# Antibody mutations against a DUF3846 domain-containing protein

The target, a DUF3846 domain-containing protein: MYALRIDPDATVTDLTLPATDAHIAIQEHVGCEAVDQGVYHRRAALHIHGNGLKLGLPQNLAAWALASAWRGMPLYPLAGPVVITGRTASGDMAALDNDLAQHAKAVAQTVRDTVSEWRERPPASNEAAIKELFAYAAHDVASSGQ

The starting antibody Fv, numbered sequentially along each chain: VH: EVQLQESGPSLVKPSQTLSLTCSVTGDDVFLYVWSWIRKFPGNKLEYMGYIDFDGKTNYHPSLKSRISITRDTSKNQYYLQLNSVTTEDTATYYCASLFGAVWGAGTTVTVSS VL: DIVLTQSPATLSVTPGDSVSLSCRASQSVYLFLHWYQQKSHESPRLLIKYASTLQSGIPSRFSGSGSGTDFTLSINSVETEDFGMYFCQQSVELPYTFGGGTKLEIK

Structure prediction before any mutation:
């Protein structure tokens, strides 16, 4: 079952989850038993650490940007590795569709490029940084989602 | 390529504050989580803590009462302060990116009278 | 605190040999186990993150495996530049901890 893992350093890893016990493999990648699920696109599910911010896992800016762009408004912070799977019309887990994988890869690349650029032109505030990233990610998913 | 370089005193007296600077130079390698790690005599490594892109910090619990990690994004620098040092704080101090994909050269700090 | 135990402490090999280095965690760290190399008079460098993800620029003779409590770093056909210290590190919870290291040295 095709899936992606987005890491806190904004790298993306292709995954092949086992046909049985995919949820156990997801727990290993996310790093907890109590994995939360976020649905921000009707054909995808994000699998997120249920307590990552409290446990001090680093924030996952790329996963946040993707989820926010799919949602159409900024999300709360995400922490640790995030796994993305596909989702059927009935809500069952499925292989991630290639167009949605391309959204994830494009947004992750945009986050890496933007944060590198911020070393030379720092954003005026954390709020300004978040608005800039959200705008770029929204453009990425609109451009590739057709 | 990105380079990290630590700077600060090589000798600090007990009970004083150790202050180190990490300077980031170079190109377009992705870096937004900055860590301090130290290596004690005997090759023991300790992860001291990190600062995230939004300025939030996470510290080693045993250091929490005396450590501070801060940054100045306009200077591409981040800082370590360690208060009330003892001889047990003698180590080589490294700054590093998230997961240590990039490490600084390290600076050896001796705490001695 | 999660204790990481590396074995062996020292591994003496001839270039061309294939080797495996062990890291054991005192409790499950899931896949949150990373491998570093440190050569004499150099800074550490990341080889593998999240148990098996090889870092860009690291030779493919390095590989990692394992999950939970038992992890292995493998070097297929050791080269002369591979000699040095190897550390594992967990990042599942604070304090993040390192293993004691394995020294890979020429026989």
């Amino acid at each position: 079952m095709y899936a992606l893992r987005i890491d806190p350093d904004a790298t993306v890893t292709d995954l092949t989850l086992p046909a049985t016990d995919a949820h156990i493999a997801i727990q290993e990648h996310v790093g907890c038993e109590a994995v939360d699920q976020g649905v921000y696109h009707r054909r995808a599910a994000l699998h997120i650490h249920g307590n990552g911010l409290k446990l001090g896992l680093p924030q996952n800016l790329a996963a946040w940007a993707l989820a926010s762009a799919w949602r159409g408004m900024p999300l709360y912070p995400l922490a640790g590795p995030v796994v993305i799977t596909g989702r059927t019309a009935s809500g069952d887990m499925a292989a991630l569709d290639n167009d949605l994988a391309q959204h994830a890869k494009a947004v992750a690349q945009t986050v890496r490029d933007t944060v590198s650029e911020w070393r030379e032109r720092p954003p005026a505030s954390n709020e300004a940084a978040i608005k800039e990233l959200f705008a770029y990610a929204a453009h990425d998913v609109a451009s590739s989602g057709q | 390529e990105v380079q990290l370089q630590e700077s600060g005193p090589s000798l600090v007296k007990p009970s004083q504050t150790l202050s180190l600077t990490c300077s980031v130079t170079g190109d377009d390698v992705f870096l937004y989580v900055w860590s301090w790690i130290r290596k004690f005599p005997g090759n023991k490594l300790e992860y001291m803590g990190y600062i995230d892109f939004d300025g939030k910090t996470n510290y080693h619990p045993s250091l929490k009462s005396r450590i501070s990690i801060t940054r100045d994004t306009s200077k591409n620098q981040y800082y370590l302060q360690l208060n009330s040092v003892t001889t047990e704080d003698t180590a080589t101090y490294y700054c590093a990116s998230l997961f240590g994909a990039v490490w600084g050269a390290g600076t050896t700090v001796t705490v001695s009278s | 605190d999660i204790v990481l135990t590396q074995s062996p402490a020292t591994l003496s090999v001839t270039p061309g040999d294939s080797v495996s280095l062990s890291c054991r965690a005192s409790q499950s760290v899931y896949l949150f186990l990373h491998w570093y190399q440190q050569k004499s008079h150099e800074s550490p460098r990341l080889l593998i993150k999240y148990a098996s993800t090889l870092q860009s620029g690291i030779p493919s003779r390095f590989s990692g495996s394992g999950s939970g409590t038992d992890f292995t770093l493998s070097i297929n056909s050791v080269e002369t530049e591979d000699f040095g210290m190897y550390f594992c590190q967990q990042s599942v919870e604070l304090p993040y901890t390192f293993g004691g290291g394995t020294k890979l040295e020429i026989k």

All structures and binding effects here are computed predictions, not experimental measurements.

## Round 1: light-chain Glu93→Gln

Does it matter if light-chain Glu93, a CDR-L3 residue with no stable target contact, loses its charge?

The mutant ranks higher than the start and becomes the reference, the best design so far. Gln93 makes no stable contact either, so the reason is unclear.

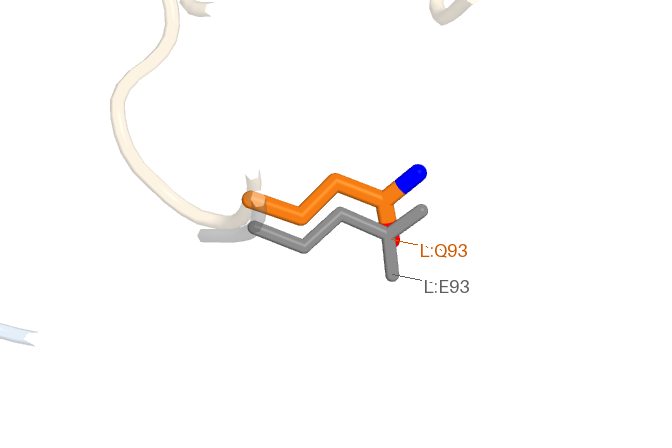
Light-chain Glu93→Gln, with the old side chain gray and the new orange; target residues, blue in close-ups, are too distant to appear. These views use one predicted model apiece and draw its polar contacts as dashes; a bond that most other predictions lack is treated as absent in the text.

## Round 2: heavy-chain Val33→Thr + light-chain Tyr96→Phe

Heavy-chain Val33 has no lasting target contact, and light-chain Tyr96 grazes target Gly56 and Pro58. What if the first gains a hydroxyl and the second loses one?

Predicted affinity is higher, and both mutations join the reference. Neither new residue makes much contact, but light-chain Leu94 gains a backbone hydrogen bond with target Leu55. CDR-L3 may sit better, though neither mutation can be credited alone.

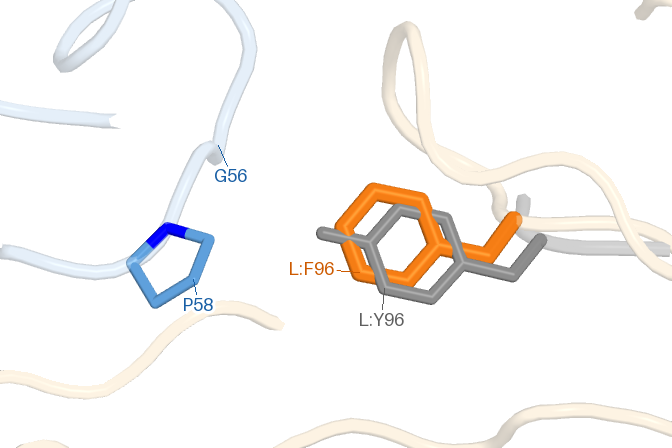
Light-chain Tyr96→Phe beside target Gly56 and Pro58.

## Round 3: light-chain Leu94→Tyr

Besides that backbone bond, light-chain Leu94 rests against target Gly56. How does tyrosine compare?

It ranks far lower. Tyr94 keeps both contacts, but light-chain Leu31 loses its backbone bond with target Glu28, suggesting that the ring unsettles neighboring CDR-L1.

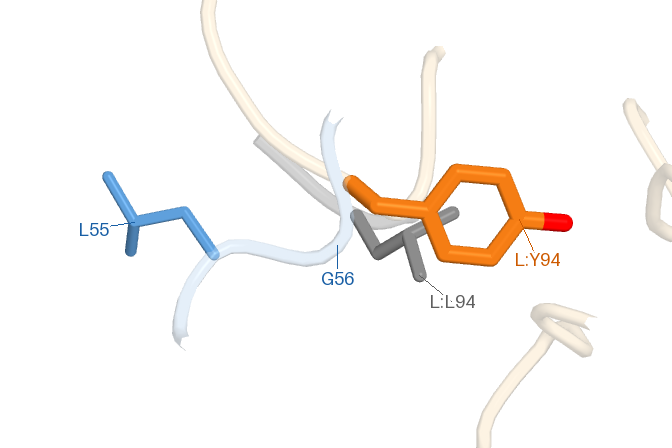
Light-chain Leu94→Tyr with target Leu55 and Gly56.

## Round 4: heavy-chain Phe99→Glu + light-chain Tyr50→Arg

Heavy-chain Phe99, in CDR-H3, lies against target Pro58, while light-chain Tyr50, in CDR-L2, covers target Arg5, Asp7 and Pro81. What happens when charges replace both rings?

The calculation strongly disfavors the pair and yields no reliable pose. Lost aromatic packing is a plausible cause, but there are no contacts to check.

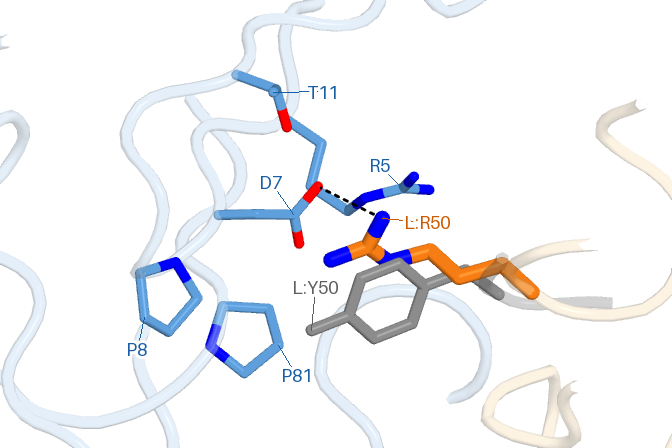
Light-chain Tyr50→Arg near target Arg5, Asp7 and Pro81.

## Round 5: heavy-chain Asp27→Tyr

What does tyrosine do in place of heavy-chain Asp27, which brushes target Arg119 from CDR-H1?

Predicted affinity is much lower. Tyr27 reaches target Val115, but heavy-chain Val29 loses its backbone bond to target Arg119 and heavy-chain Phe30 leaves target Arg112. The new packing seems to pull the loop out of position.

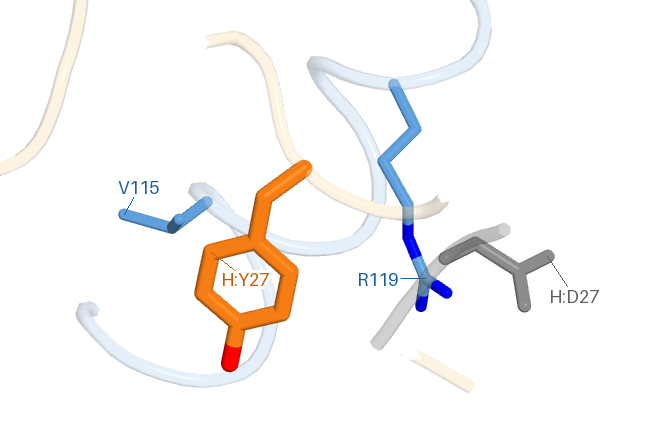
Heavy-chain Asp27→Tyr near target Val115 and Arg119, with the old binder laid onto the new pose.

## Round 6: light-chain Lys49→Phe

Light-chain Lys49, in the framework, forms salt bridges with target Asp7 and Asp9 and hydrogen-bonds to target Thr11. How does phenylalanine fare there?

It is far inferior by the score. Phe49 holds no stable contact, and light-chain Thr53 loses its bond to target Arg5. This acidic patch probably needs a positive partner.

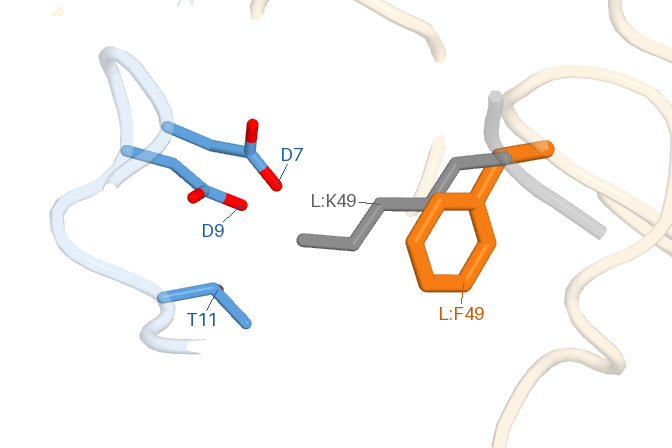
Light-chain Lys49→Phe with target Asp7, Asp9 and Thr11.

## Round 7: heavy-chain Asp54→Asn

In CDR-H2, heavy-chain Asp54 hydrogen-bonds to target Gln59 and, through its backbone, to target Asn126. What follows from making it an amide?

The design ranks far lower, although Asn54 keeps both bonds. Heavy-chain Asp52 switches from the backbone of target Gln59 to its side chain. The charge may help organize this loop, but the contacts hardly explain so large a drop.

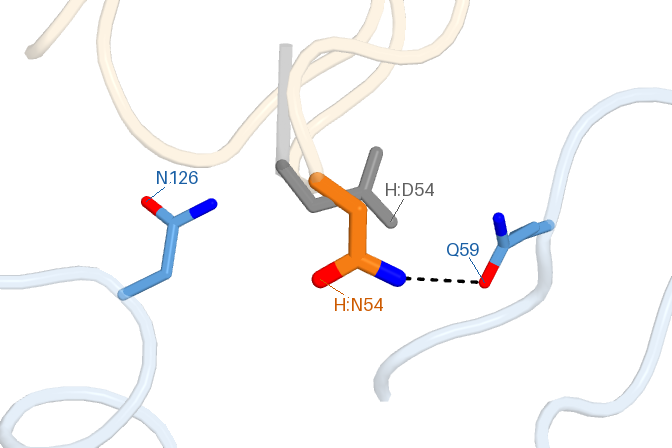
Heavy-chain Asp54→Asn beside target Gln59 and Asn126.

## Round 8: light-chain Leu31→Met + Val92→Thr

Light-chain Leu31 nestles against target Glu28 and His29, bonding to the Glu28 backbone, while light-chain Val92 skims target Gly31, Leu55 and Leu57. How do methionine and threonine compare?

Together they are inferior by the score. Met31 keeps the packing without the backbone bond, and Thr92 brings a polar group near the target leucines. Either could contribute.

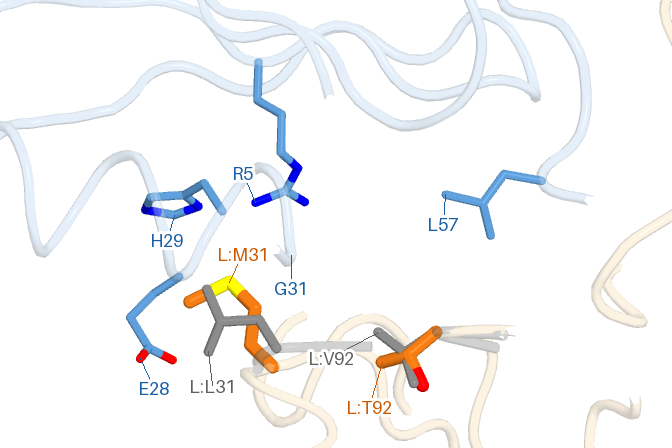
Light-chain Leu31→Met + Val92→Thr near target Glu28, His29, Gly31 and Leu57.

## Round 9: light-chain Tyr30→Ser + Leu94→Phe

Light-chain Tyr30 spans target Glu28, Gly31 and Cys32, and light-chain Leu94 meets target Leu55 and Gly56. What if one shrinks and the other grows?

Predicted affinity is far lower. Ser30 trades its packing for a bond to the target Glu28 backbone. Phe94 retains leucine's contacts, but light-chain Leu31 loses its backbone bond as in round 3, again casting suspicion on a ring at 94.

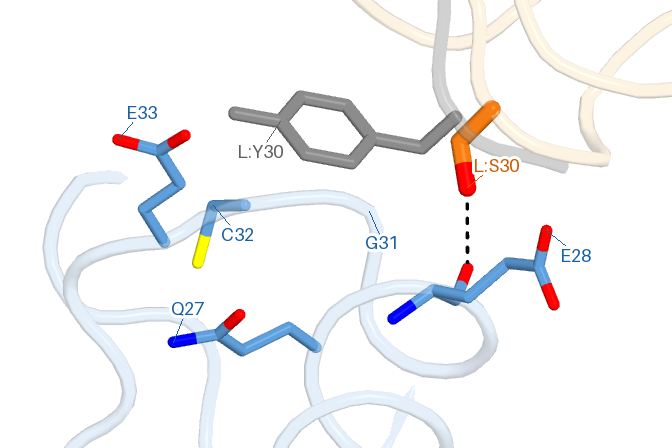
Light-chain Tyr30→Ser with target Glu28, Gly31 and Cys32.

## Round 10: light-chain Leu31→Met + Phe32→Ser

Light-chain Leu31 contacts target Glu28 and His29, and neighboring Phe32 presses on target Val30, Gly31, Leu57 and Pro81. What comes of pairing methionine with a small serine?

The calculation favors this design, which becomes the reference. Met31 keeps both packing and backbone bond, while Ser32 only grazes target Gly31. Light-chain Tyr30 gains a bond to the target Glu33 backbone, and light-chain Phe96 settles against target Leu57. Removing the ring may let its neighbors fit better, though serine is not tested alone.

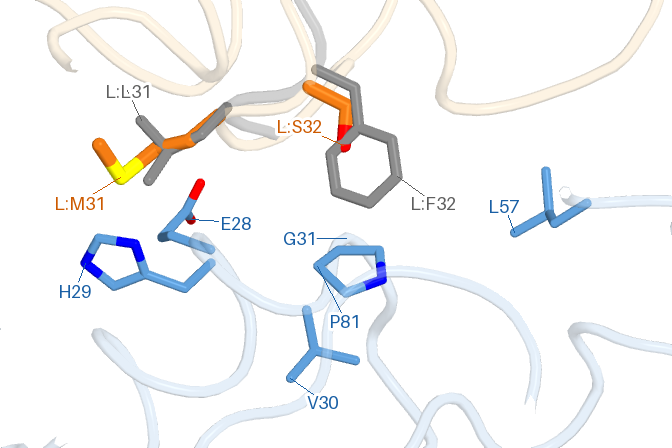
Light-chain Leu31→Met + Phe32→Ser with target Glu28, His29, Val30, Gly31, Leu57 and Pro81.

## Round 11: heavy-chain Asp27→Met + Asp54→Asn

Heavy-chain Asp27 lightly touches target Ser116 and Arg119, and heavy-chain Asp54 bonds to target Gln59 and Asn126. What if both become neutral?

The result ranks much lower. Met27 reaches target Val115, Asn54 lets go of Asn126, and heavy-chain Tyr32 loses its bonds to target Pro8 and Leu61. CDR-H1 appears displaced again, although Asn54 alone was already costly.

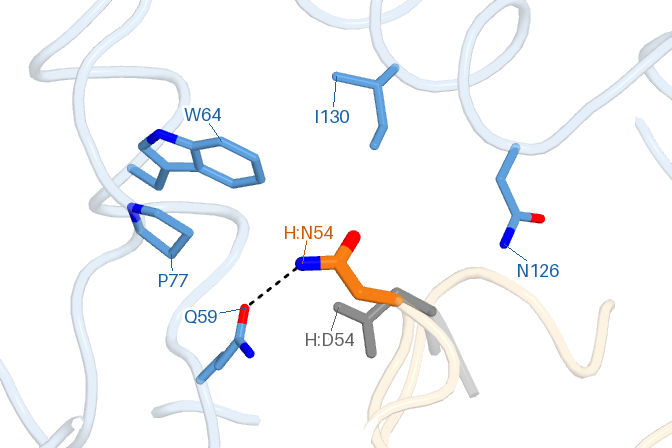
Heavy-chain Asp54→Asn near target Gln59, Asn126 and Ile130.

## Round 12: heavy-chain Phe99→Asp + light-chain Tyr30→Leu

Heavy-chain Phe99 now rests on target Pro8 and Asp9, while light-chain Tyr30 covers target Glu28, Gly31 and Cys32 and bonds to Glu33. How do aspartate and leucine perform?

They are far inferior by the score. Asp99 sits close to target Asp9, which likely repels it. Leu30 preserves the packing but lacks a hydroxyl for the bond.

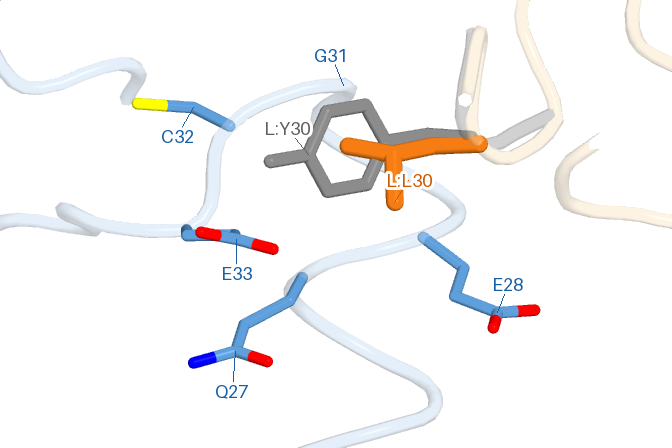
Light-chain Tyr30→Leu beside target Glu28, Gly31, Cys32 and Glu33.

## Round 13: heavy-chain Phe53→Asn + Asn58→Tyr

Heavy-chain Phe53 lies against target Gln59, Leu61 and Ile130, and heavy-chain Asn58 touches target Gly56 and bonds to its backbone. What if ring and amide trade places?

Predicted affinity is lower. Asn53 bonds to Gln59 but abandons Leu61 and Ile130, and Tyr58 finds no stable contact. The new bond probably cannot repay the lost hydrophobic packing.

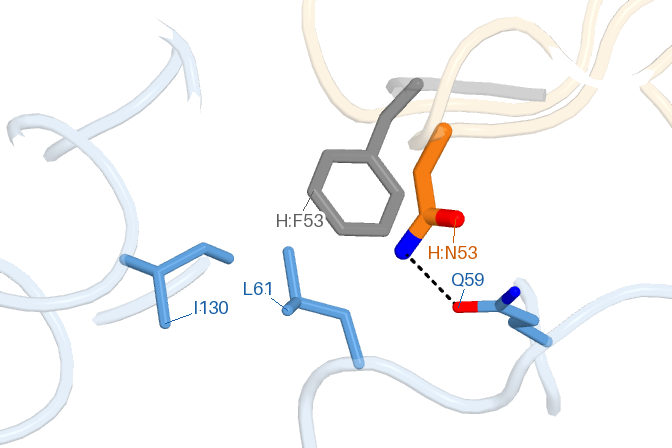
Heavy-chain Phe53→Asn with target Gln59, Leu61 and Ile130.

## Round 14: heavy-chain Asn58→Met + Phe99→Trp

Heavy-chain Asn58 bonds to target Gly56, and heavy-chain Phe99 covers target Pro8 and Asp9. What do larger nonpolar residues do?

The design ranks about level, and the reference stays. Met58 touches Gly56 without the bond, and Trp99 shifts to target Pro58. Both changes may be tolerated, or their effects may cancel.

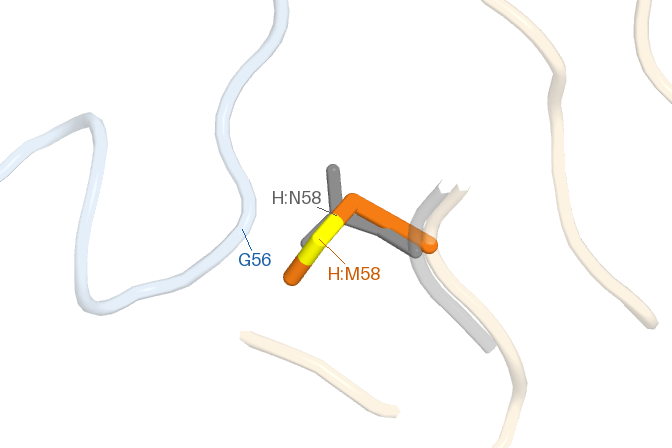
Heavy-chain Asn58→Met beside target Gly56.

## What the predictions favor

The round 10 design is best overall, ranking far higher than the start with a confidently predicted interface. It carries heavy-chain Val33→Thr and light-chain Leu31→Met + Phe32→Ser + Glu93→Gln + Tyr96→Phe.

Its sequence: VH: EVQLQESGPSLVKPSQTLSLTCSVTGDDVFLYTWSWIRKFPGNKLEYMGYIDFDGKTNYHPSLKSRISITRDTSKNQYYLQLNSVTTEDTATYYCASLFGAVWGAGTTVTVSS VL: DIVLTQSPATLSVTPGDSVSLSCRASQSVYMSLHWYQQKSHESPRLLIKYASTLQSGIPSRFSGSGSGTDFTLSINSVETEDFGMYFCQQSVQLPFTFGGGTKLEIK

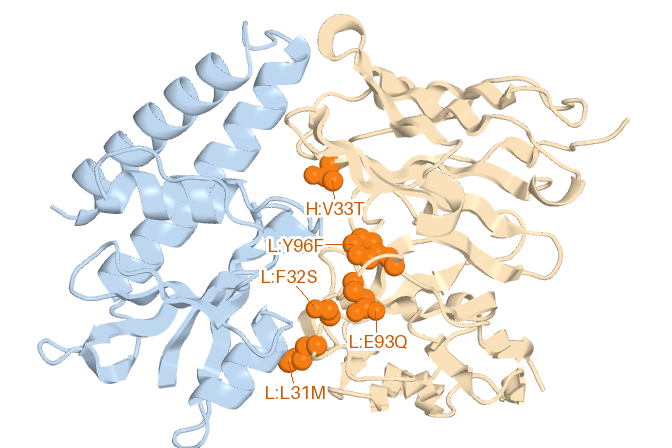
The final complex, with the target pale blue, the binder pale orange and side chains that differ from the start as orange spheres.

On the light chain, the predictions favor positive Lys49 facing target Asp7 and Asp9, aromatic Tyr50 over target Arg5 and Pro81, and Tyr30 packing and bonding along the target's Glu28–Glu33 stretch. Met31 with a small Ser32 suits this surface, as does Phe96 against target Leu57.

On the heavy chain, they favor aspartate at 54 beside target Gln59, hydrophobic Phe53 against target Leu61 and Ile130, and a ring at 99. Heavy-chain Tyr32 and Tyr50, never varied, anchor the modelled interface through bonds to the target backbone.

The changes to avoid are bulky residues at heavy-chain 27, rings at light-chain 94, acids at heavy-chain 99, and loss of charge at light-chain 49 or heavy-chain 54, though some of these were tested only in pairs.